Interviewer: What is the target?

Designer: A DUF1508 domain-containing protein from Desulfurococcales, possibly just one domain of it. Every structure and binding effect here is predicted by computation, not measured.

Interviewer: The target sequence is: MSSKIELELIEEYVYAGERRFRFRIKGTNIILNVEAEDVESGLKKAVDMIRKLKIIERLKELKSQ

The starting design, a 93-residue minibinder, is: QATFELDIDPDNLEEAFDEIERAIRRARRAFQRSGLSRAILRVRISNVDAEEMVEFAAQLLEAIEELLERGPAELEFLDLDEDAIIFYIIFRN

This is the structural model for those sequences.
Amino acid sequence: MSSKIELELIEEYVYAGERRFRFRIKGTNIILNVEAEDVESGLKKAVDMIRKLKIIERLKELKSQ
Amino acid sequence: QATFELDIDPDNLEEAFDEIERAIRRARRAFQRSGLSRAILRVRISNVDAEEMVEFAAQLLEAIEELLERGPAELEFLDLDEDAIIFYIIFRN
Repeated sequence: MSSKIELELIEEYVYAGERRFRFRIKGTNIILNVEAEDVESGLKKAVDMIRKLKIIERLKELKSQ
Repeated sequence: QATFELDIDPDNLEEAFDEIERAIRRARRAFQRSGLSRAILRVRISNVDAEEMVEFAAQLLEAIEELLERGPAELEFLDLDEDAIIFYIIFRN
């Protein structure tokens, strides 16, 4: 079991002139949808969202079951 | 392909959770009766600052943990507004 969170890009699309990226947290049913200029900045936003929303703590709980 | 929407500006987080929990139960029940392959509950919560967003997200994940782990549901968070939380709960058969 890896202690590192991995993100999968599942969709990139344009909405109202904005590029949006949907990332799945690998191995979970959680998706992060961010506006970004490119996939790399999108990844940074998704990682920040995971940290701010305390998703890491919940993922540890889900995996221990 | 059903879509359910909840747009709220709650006085407190407890009120928000009560409305969201009720909406989830209604959407799930309607989805199960529909025979459709997919349903989406879109929730927007207005006037939430950064600290409230963190507390809310943690409580939300806790409240629907069983649904996410065992059920045919996905949770999607969006970064659309500075003072609002927007997320989808996606039900699939």

Where do they meet?

Designer: The binder's third strand pairs with the target strand around Ile31 and Asn33, near target Arg20, Arg22 and Arg24. The binder's second helix lies against target Leu53, Ile55 and Arg58. Each step is compared with the current lead, initially this design.

Interviewer: What happens with binder Leu78 to Ile?

Designer: It is predicted to bind worse. Both side chains rest against target Asn33 from the pairing strand, so the contacts don't explain the loss.

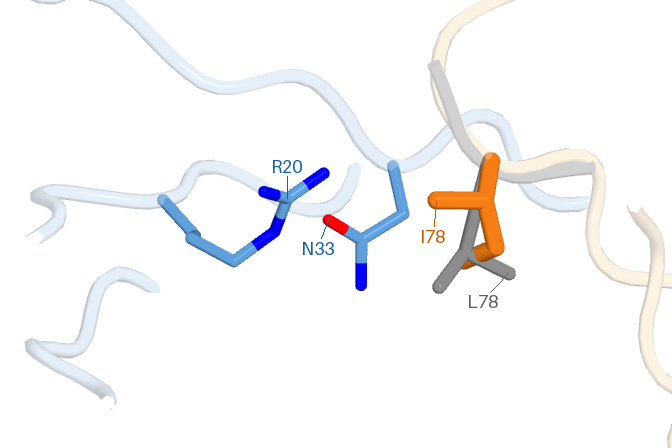
Leu78 to Ile near target Arg20 and Asn33, with the old side chain gray, the new one orange and target residues blue. The close-ups each come from a single predicted structure, whose polar contacts are dashed; only those that persist from model to model count as bonds in the text.

Interviewer: And binder Leu75 to Asn?

Designer: Computed binding drops sharply, and no reliable complex emerges. Leu75 makes backbone hydrogen bonds with target Asn29 and Ile31. Asparagine could make those too, so its polar side chain may instead unsettle the strand.

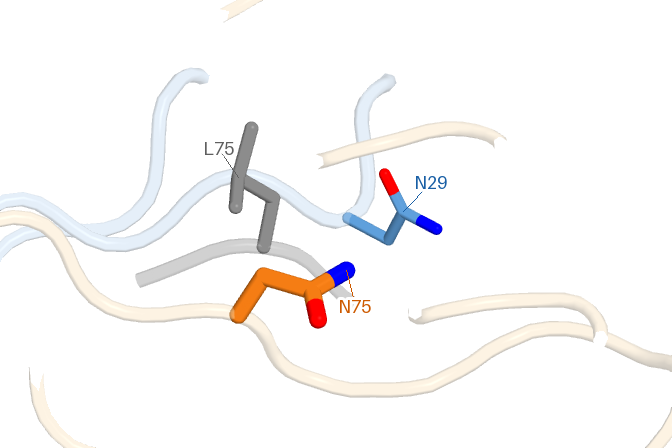
Leu75 to Asn near target Asn29.

Interviewer: What about binder Asp79 to Tyr?

Designer: It ranks far worse, with its placement uncertain. Just past the strand, Asp79 forms a salt bridge with target Arg20, touches Val34 and hydrogen-bonds to the backbone of Asn33 and Glu35. A bulky, neutral ring probably cannot sustain that network.

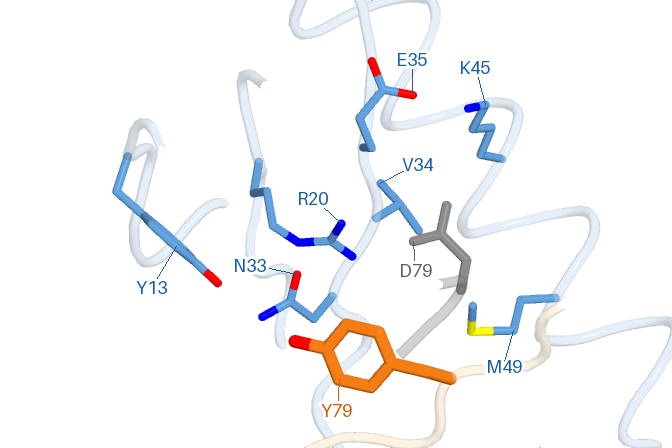
Asp79 to Tyr, overlaid on the earlier pose, near target Arg20, Asn33, Val34 and Glu35.

Interviewer: How does binder Glu76 to Ile fare?

Designer: The modelled interaction gets much weaker, leaving no dependable pose. From the pairing strand, Glu76 makes a salt bridge to target Arg22, lies against Ile31 and hydrogen-bonds to Asn33. Isoleucine suits strands but can supply neither polar interaction.

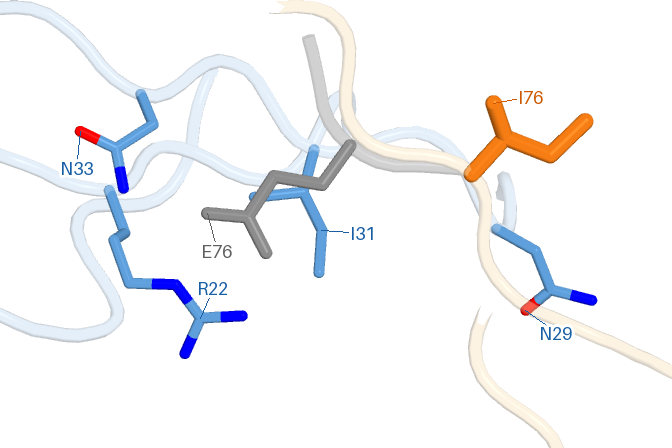
Glu76 to Ile, overlaid on the earlier pose, near target Arg22, Ile31 and Asn33.

Interviewer: And binder Asp79 to Met?

Designer: It is predicted to bind much worse, again without a trustworthy pose. Flexible methionine fares like rigid tyrosine, which suggests that losing the carboxylate facing target Arg20 is the shared problem.

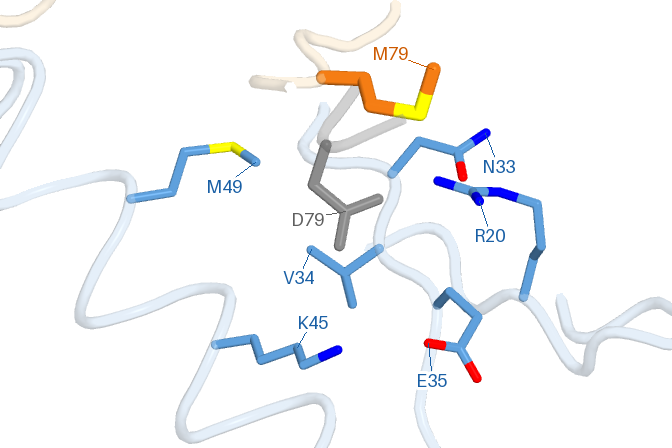
Asp79 to Met, overlaid on the earlier pose, near target Arg20, Asn33 and Glu35.

Interviewer: What does binder Gly71 to Ser do?

Designer: Computed binding falls steeply, and the docking becomes uncertain. Gly71 has no consistent target contact, but the loop leading into the pairing strand may need backbone angles that glycine adopts most easily.

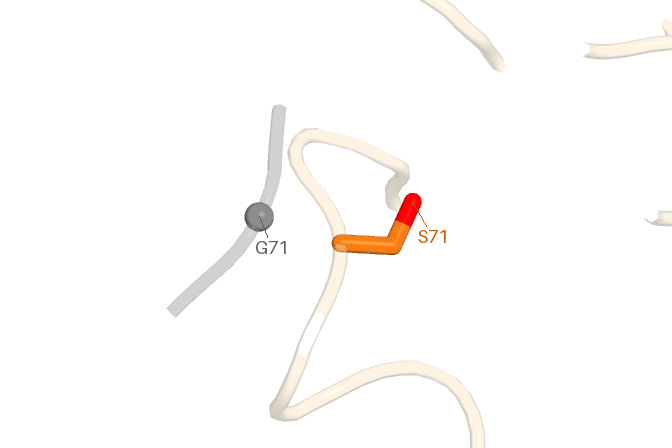
Gly71 to Ser, overlaid on the earlier pose.

Interviewer: And binder Met53 to Gln?

Designer: It ranks better and becomes the current lead. Either side chain, on the second helix, only grazes the target's Leu53, so the contacts leave the gain unexplained.

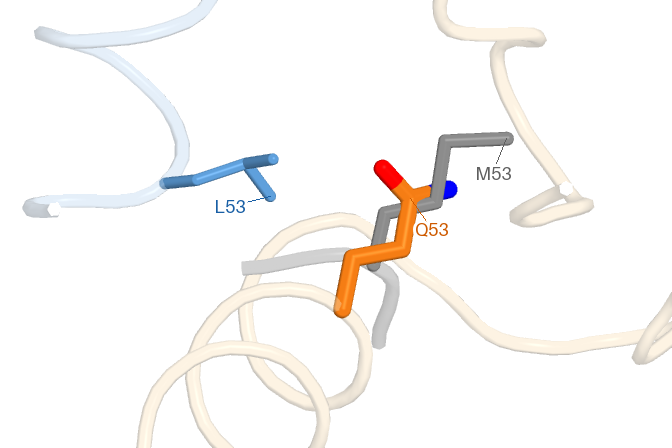
Binder Met53 to Gln near target Leu53.

Interviewer: How about binder Glu76 to Val?

Designer: The modelled interaction weakens greatly, with no clear binding arrangement. Like isoleucine, valine offers no charge for target Arg22 and no side-chain hydrogen bond for Asn33.

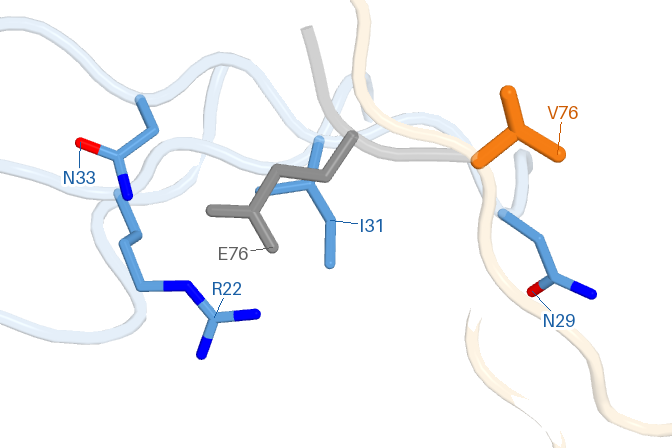
Glu76 to Val, overlaid on the earlier pose, near target Arg22, Ile31 and Asn33.

Interviewer: This step combines binder Gln53 to Trp, Glu76 to Trp and Ile85 to Met. What happens?

Designer: It ranks far worse, and the complex cannot be placed reliably. Gln53 and Ile85 only brush target Leu53. Losing Glu76's salt bridge is a plausible cause, though the three effects cannot be separated.

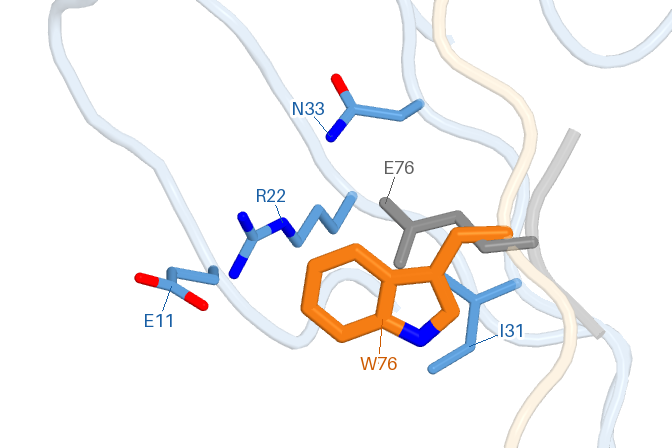
Glu76 to Trp near target Arg22, Ile31 and Asn33.

Interviewer: And binder Glu76 to Lys?

Designer: Computed binding goes down heavily, without a credible pose. Lysine is long and polar like glutamate, but would bring positive charge toward target Arg22. The acid itself seems to matter.

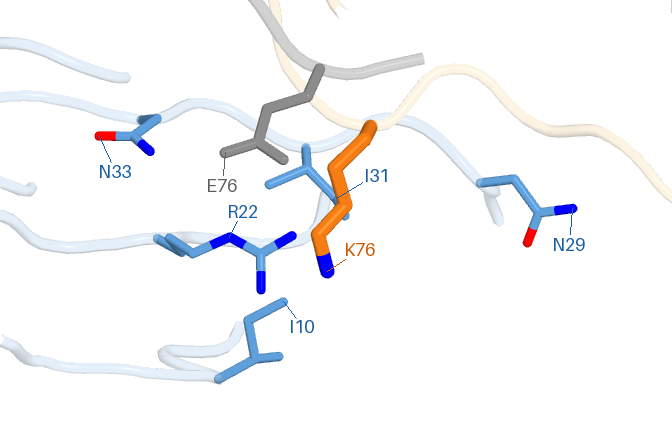
Glu76 to Lys, overlaid on the earlier pose, near target Arg22, Ile31 and Asn33.

Interviewer: What about binder Leu61 to Phe, Glu62 to Asp and Glu74 to Arg together?

Designer: That variant is predicted to bind far worse, and its pose is unresolved. In the current lead, Leu61 nestles against target Ile30, Ile55 and Arg58, Glu62 skims Arg58, and Glu74 forms a salt bridge with Arg24. Phenylalanine might crowd its neighbours and arginine might repel Arg24, but neither effect is isolated.

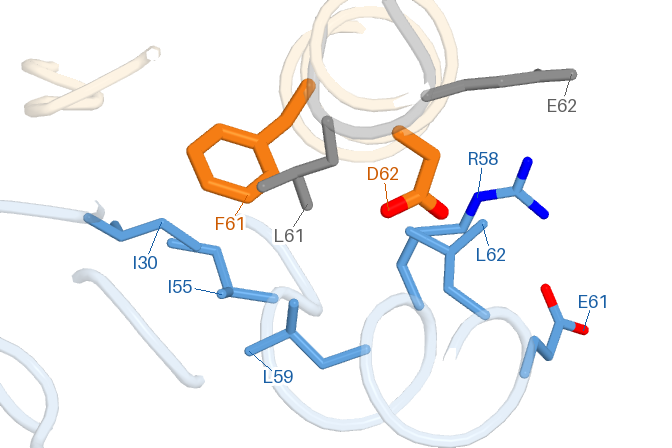
Leu61 to Phe and Glu62 to Asp, overlaid on the earlier pose, near target Ile30, Ile55 and Arg58.

Interviewer: And binder Ala16 to Thr, Leu61 to Ile and Glu62 to Asp?

Designer: The modelled interaction gets stronger, and all three carry forward. Ile61 keeps leucine's contacts, while the shorter Asp62 forms a salt bridge with target Arg58. Binder Glu65 also picks up target Leu62, and Thr16, on the first helix, has no steady contact. The bridge may help, but no single substitution can take the credit.

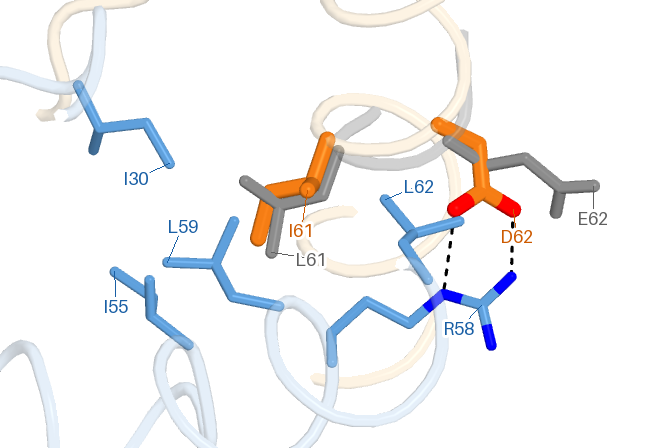
Leu61 to Ile and Glu62 to Asp near target Ile30, Ile55 and Arg58.

Interviewer: What comes of binder Ile85 to Leu?

Designer: Computed binding goes up, making this the current lead. Neither residue, on the fourth strand, consistently reaches the target here. Any benefit may come through the binder's own packing.

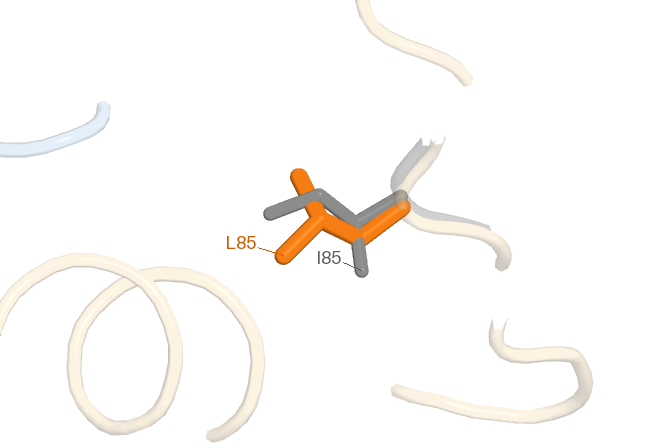
Ile85 to Leu in the binder.

Interviewer: And binder Glu65 to Tyr?

Designer: It ranks about the same and is not kept. Glutamate grazes target Leu62, whereas the ring lies against both Leu59 and Leu62. Binder Leu68 gains contacts with target Asn29 and Ile30, but binder Ile61 loses Ile30, so the changes may offset one another.

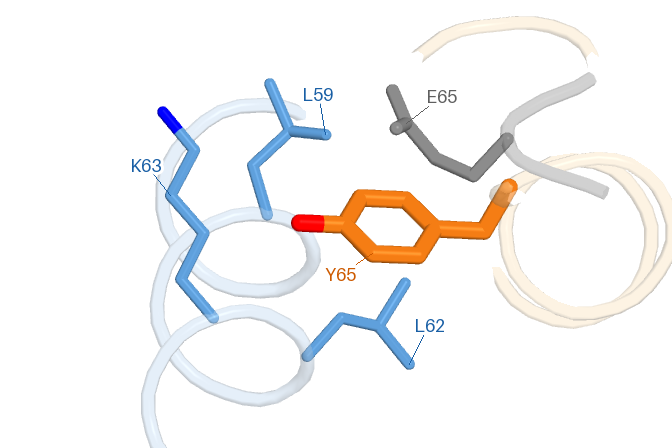
Glu65 to Tyr near target Leu59 and Leu62.

Interviewer: How does binder Glu76 to Val fare in this background?

Designer: It is predicted to bind much worse. This time there is a pose to inspect: valine still touches target Ile31, but the Arg22 salt bridge and Asn33 contacts vanish. Binder Ala73 also loses its backbone hydrogen bond to target Asn29, suggesting a looser strand pairing.

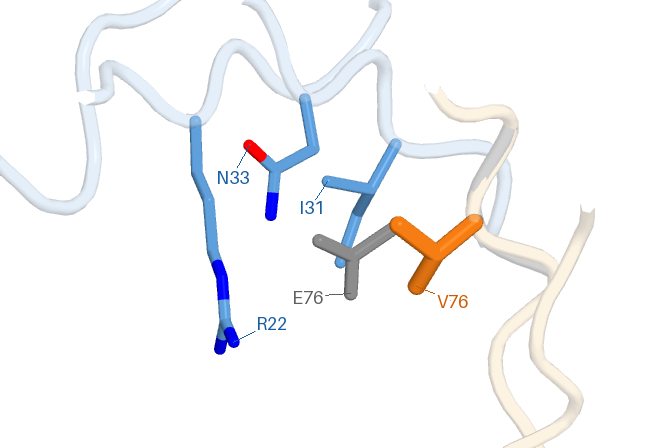
Glu76 to Val near target Arg22, Ile31 and Asn33.

Interviewer: What about binder Ala50 to Asp, Glu76 to Val and Leu78 to Thr?

Designer: Computed binding goes down, so the current lead stays. Val76 again retains only target Ile31. Asp50, on the second helix, adds a salt bridge to target Lys52, and Thr78 hydrogen-bonds to target Arg20 and the Asn33 backbone. Binder Arg92 also no longer sits close to the like-charged target Arg22. Together these may partly compensate, since the loss is smaller than with valine alone.

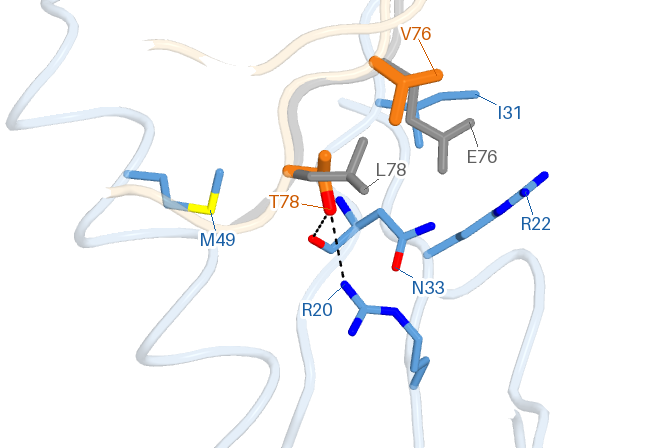
Glu76 to Val and Leu78 to Thr near target Arg20, Arg22, Ile31 and Asn33.

Interviewer: And binder Ala58 to Val?

Designer: The modelled interaction gets weaker. Both residues touch the target's Arg58, so the contacts offer no explanation. Valine's branching may suit this helix less well.

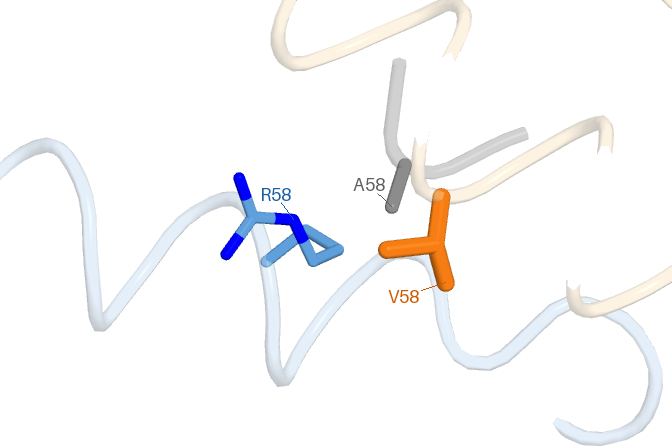
Binder Ala58 to Val near target Arg58.

Interviewer: What does binder Ile89 to Val do?

Designer: Computed binding is essentially unchanged, and isoleucine stays. Neither side chain makes a lasting target contact from the fourth strand.

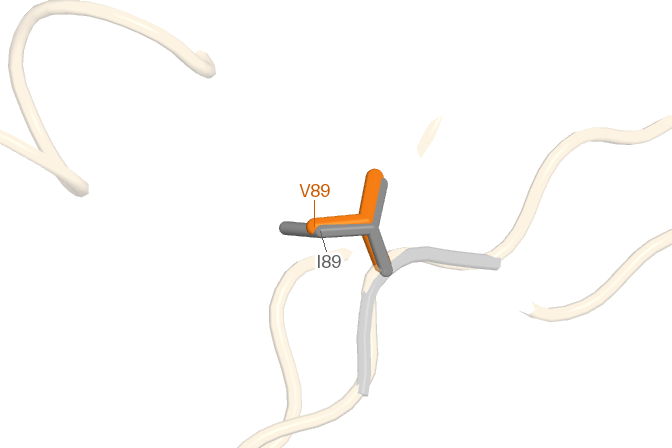
Ile89 to Val in the binder.

Interviewer: Which design comes out best overall?

Designer: The one carrying Ala16 to Thr, Met53 to Gln, Leu61 to Ile, Glu62 to Asp and Ile85 to Leu. It is predicted to bind far better than the start, with a confidently modelled interface. Its sequence is: QATFELDIDPDNLEETFDEIERAIRRARRAFQRSGLSRAILRVRISNVDAEEQVEFAAQLIDAIEELLERGPAELEFLDLDEDALIFYIIFRN

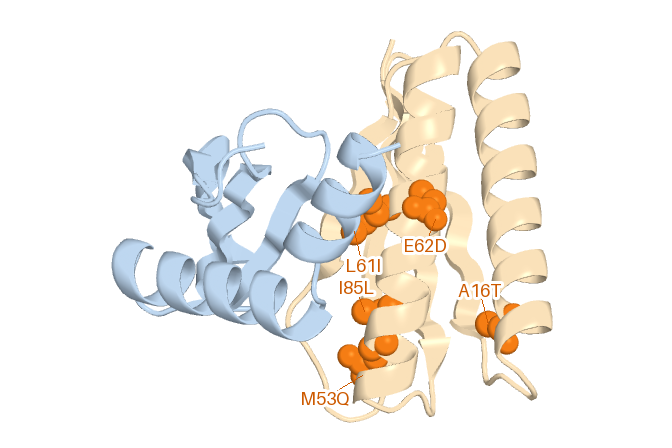
The final complex, with the target pale blue, the binder pale orange and side chains that differ from the start as orange spheres.

Interviewer: What does this target want from a binder?

Designer: The predictions favor a strand paired with target Asn29 through Asn33 and lined with acids. Binder Glu76 faces target Arg22, and Asp79 reaches Arg20 and, in the final design, Lys45. Every replacement tried at those two positions ranks worse. Binder Glu74 pairs with target Arg24, though it is never tested alone.

Alongside, they favor hydrophobic cover: binder Phe77 on target Ile30, Leu32, Leu53 and Ile55, and binder Leu80 on target Met49 and Leu53, both judged from contacts only. On the helix, they support aliphatic Ile61 against target Ile30 and Ile55, with Asp62 and small Ala58 beside target Arg58. Away from the main contacts, binder Gln53 and Leu85 are preferred.

They argue against removing or reversing the acidic charges, and against serine for binder Gly71, asparagine for Leu75, isoleucine for Leu78 or valine for Ala58.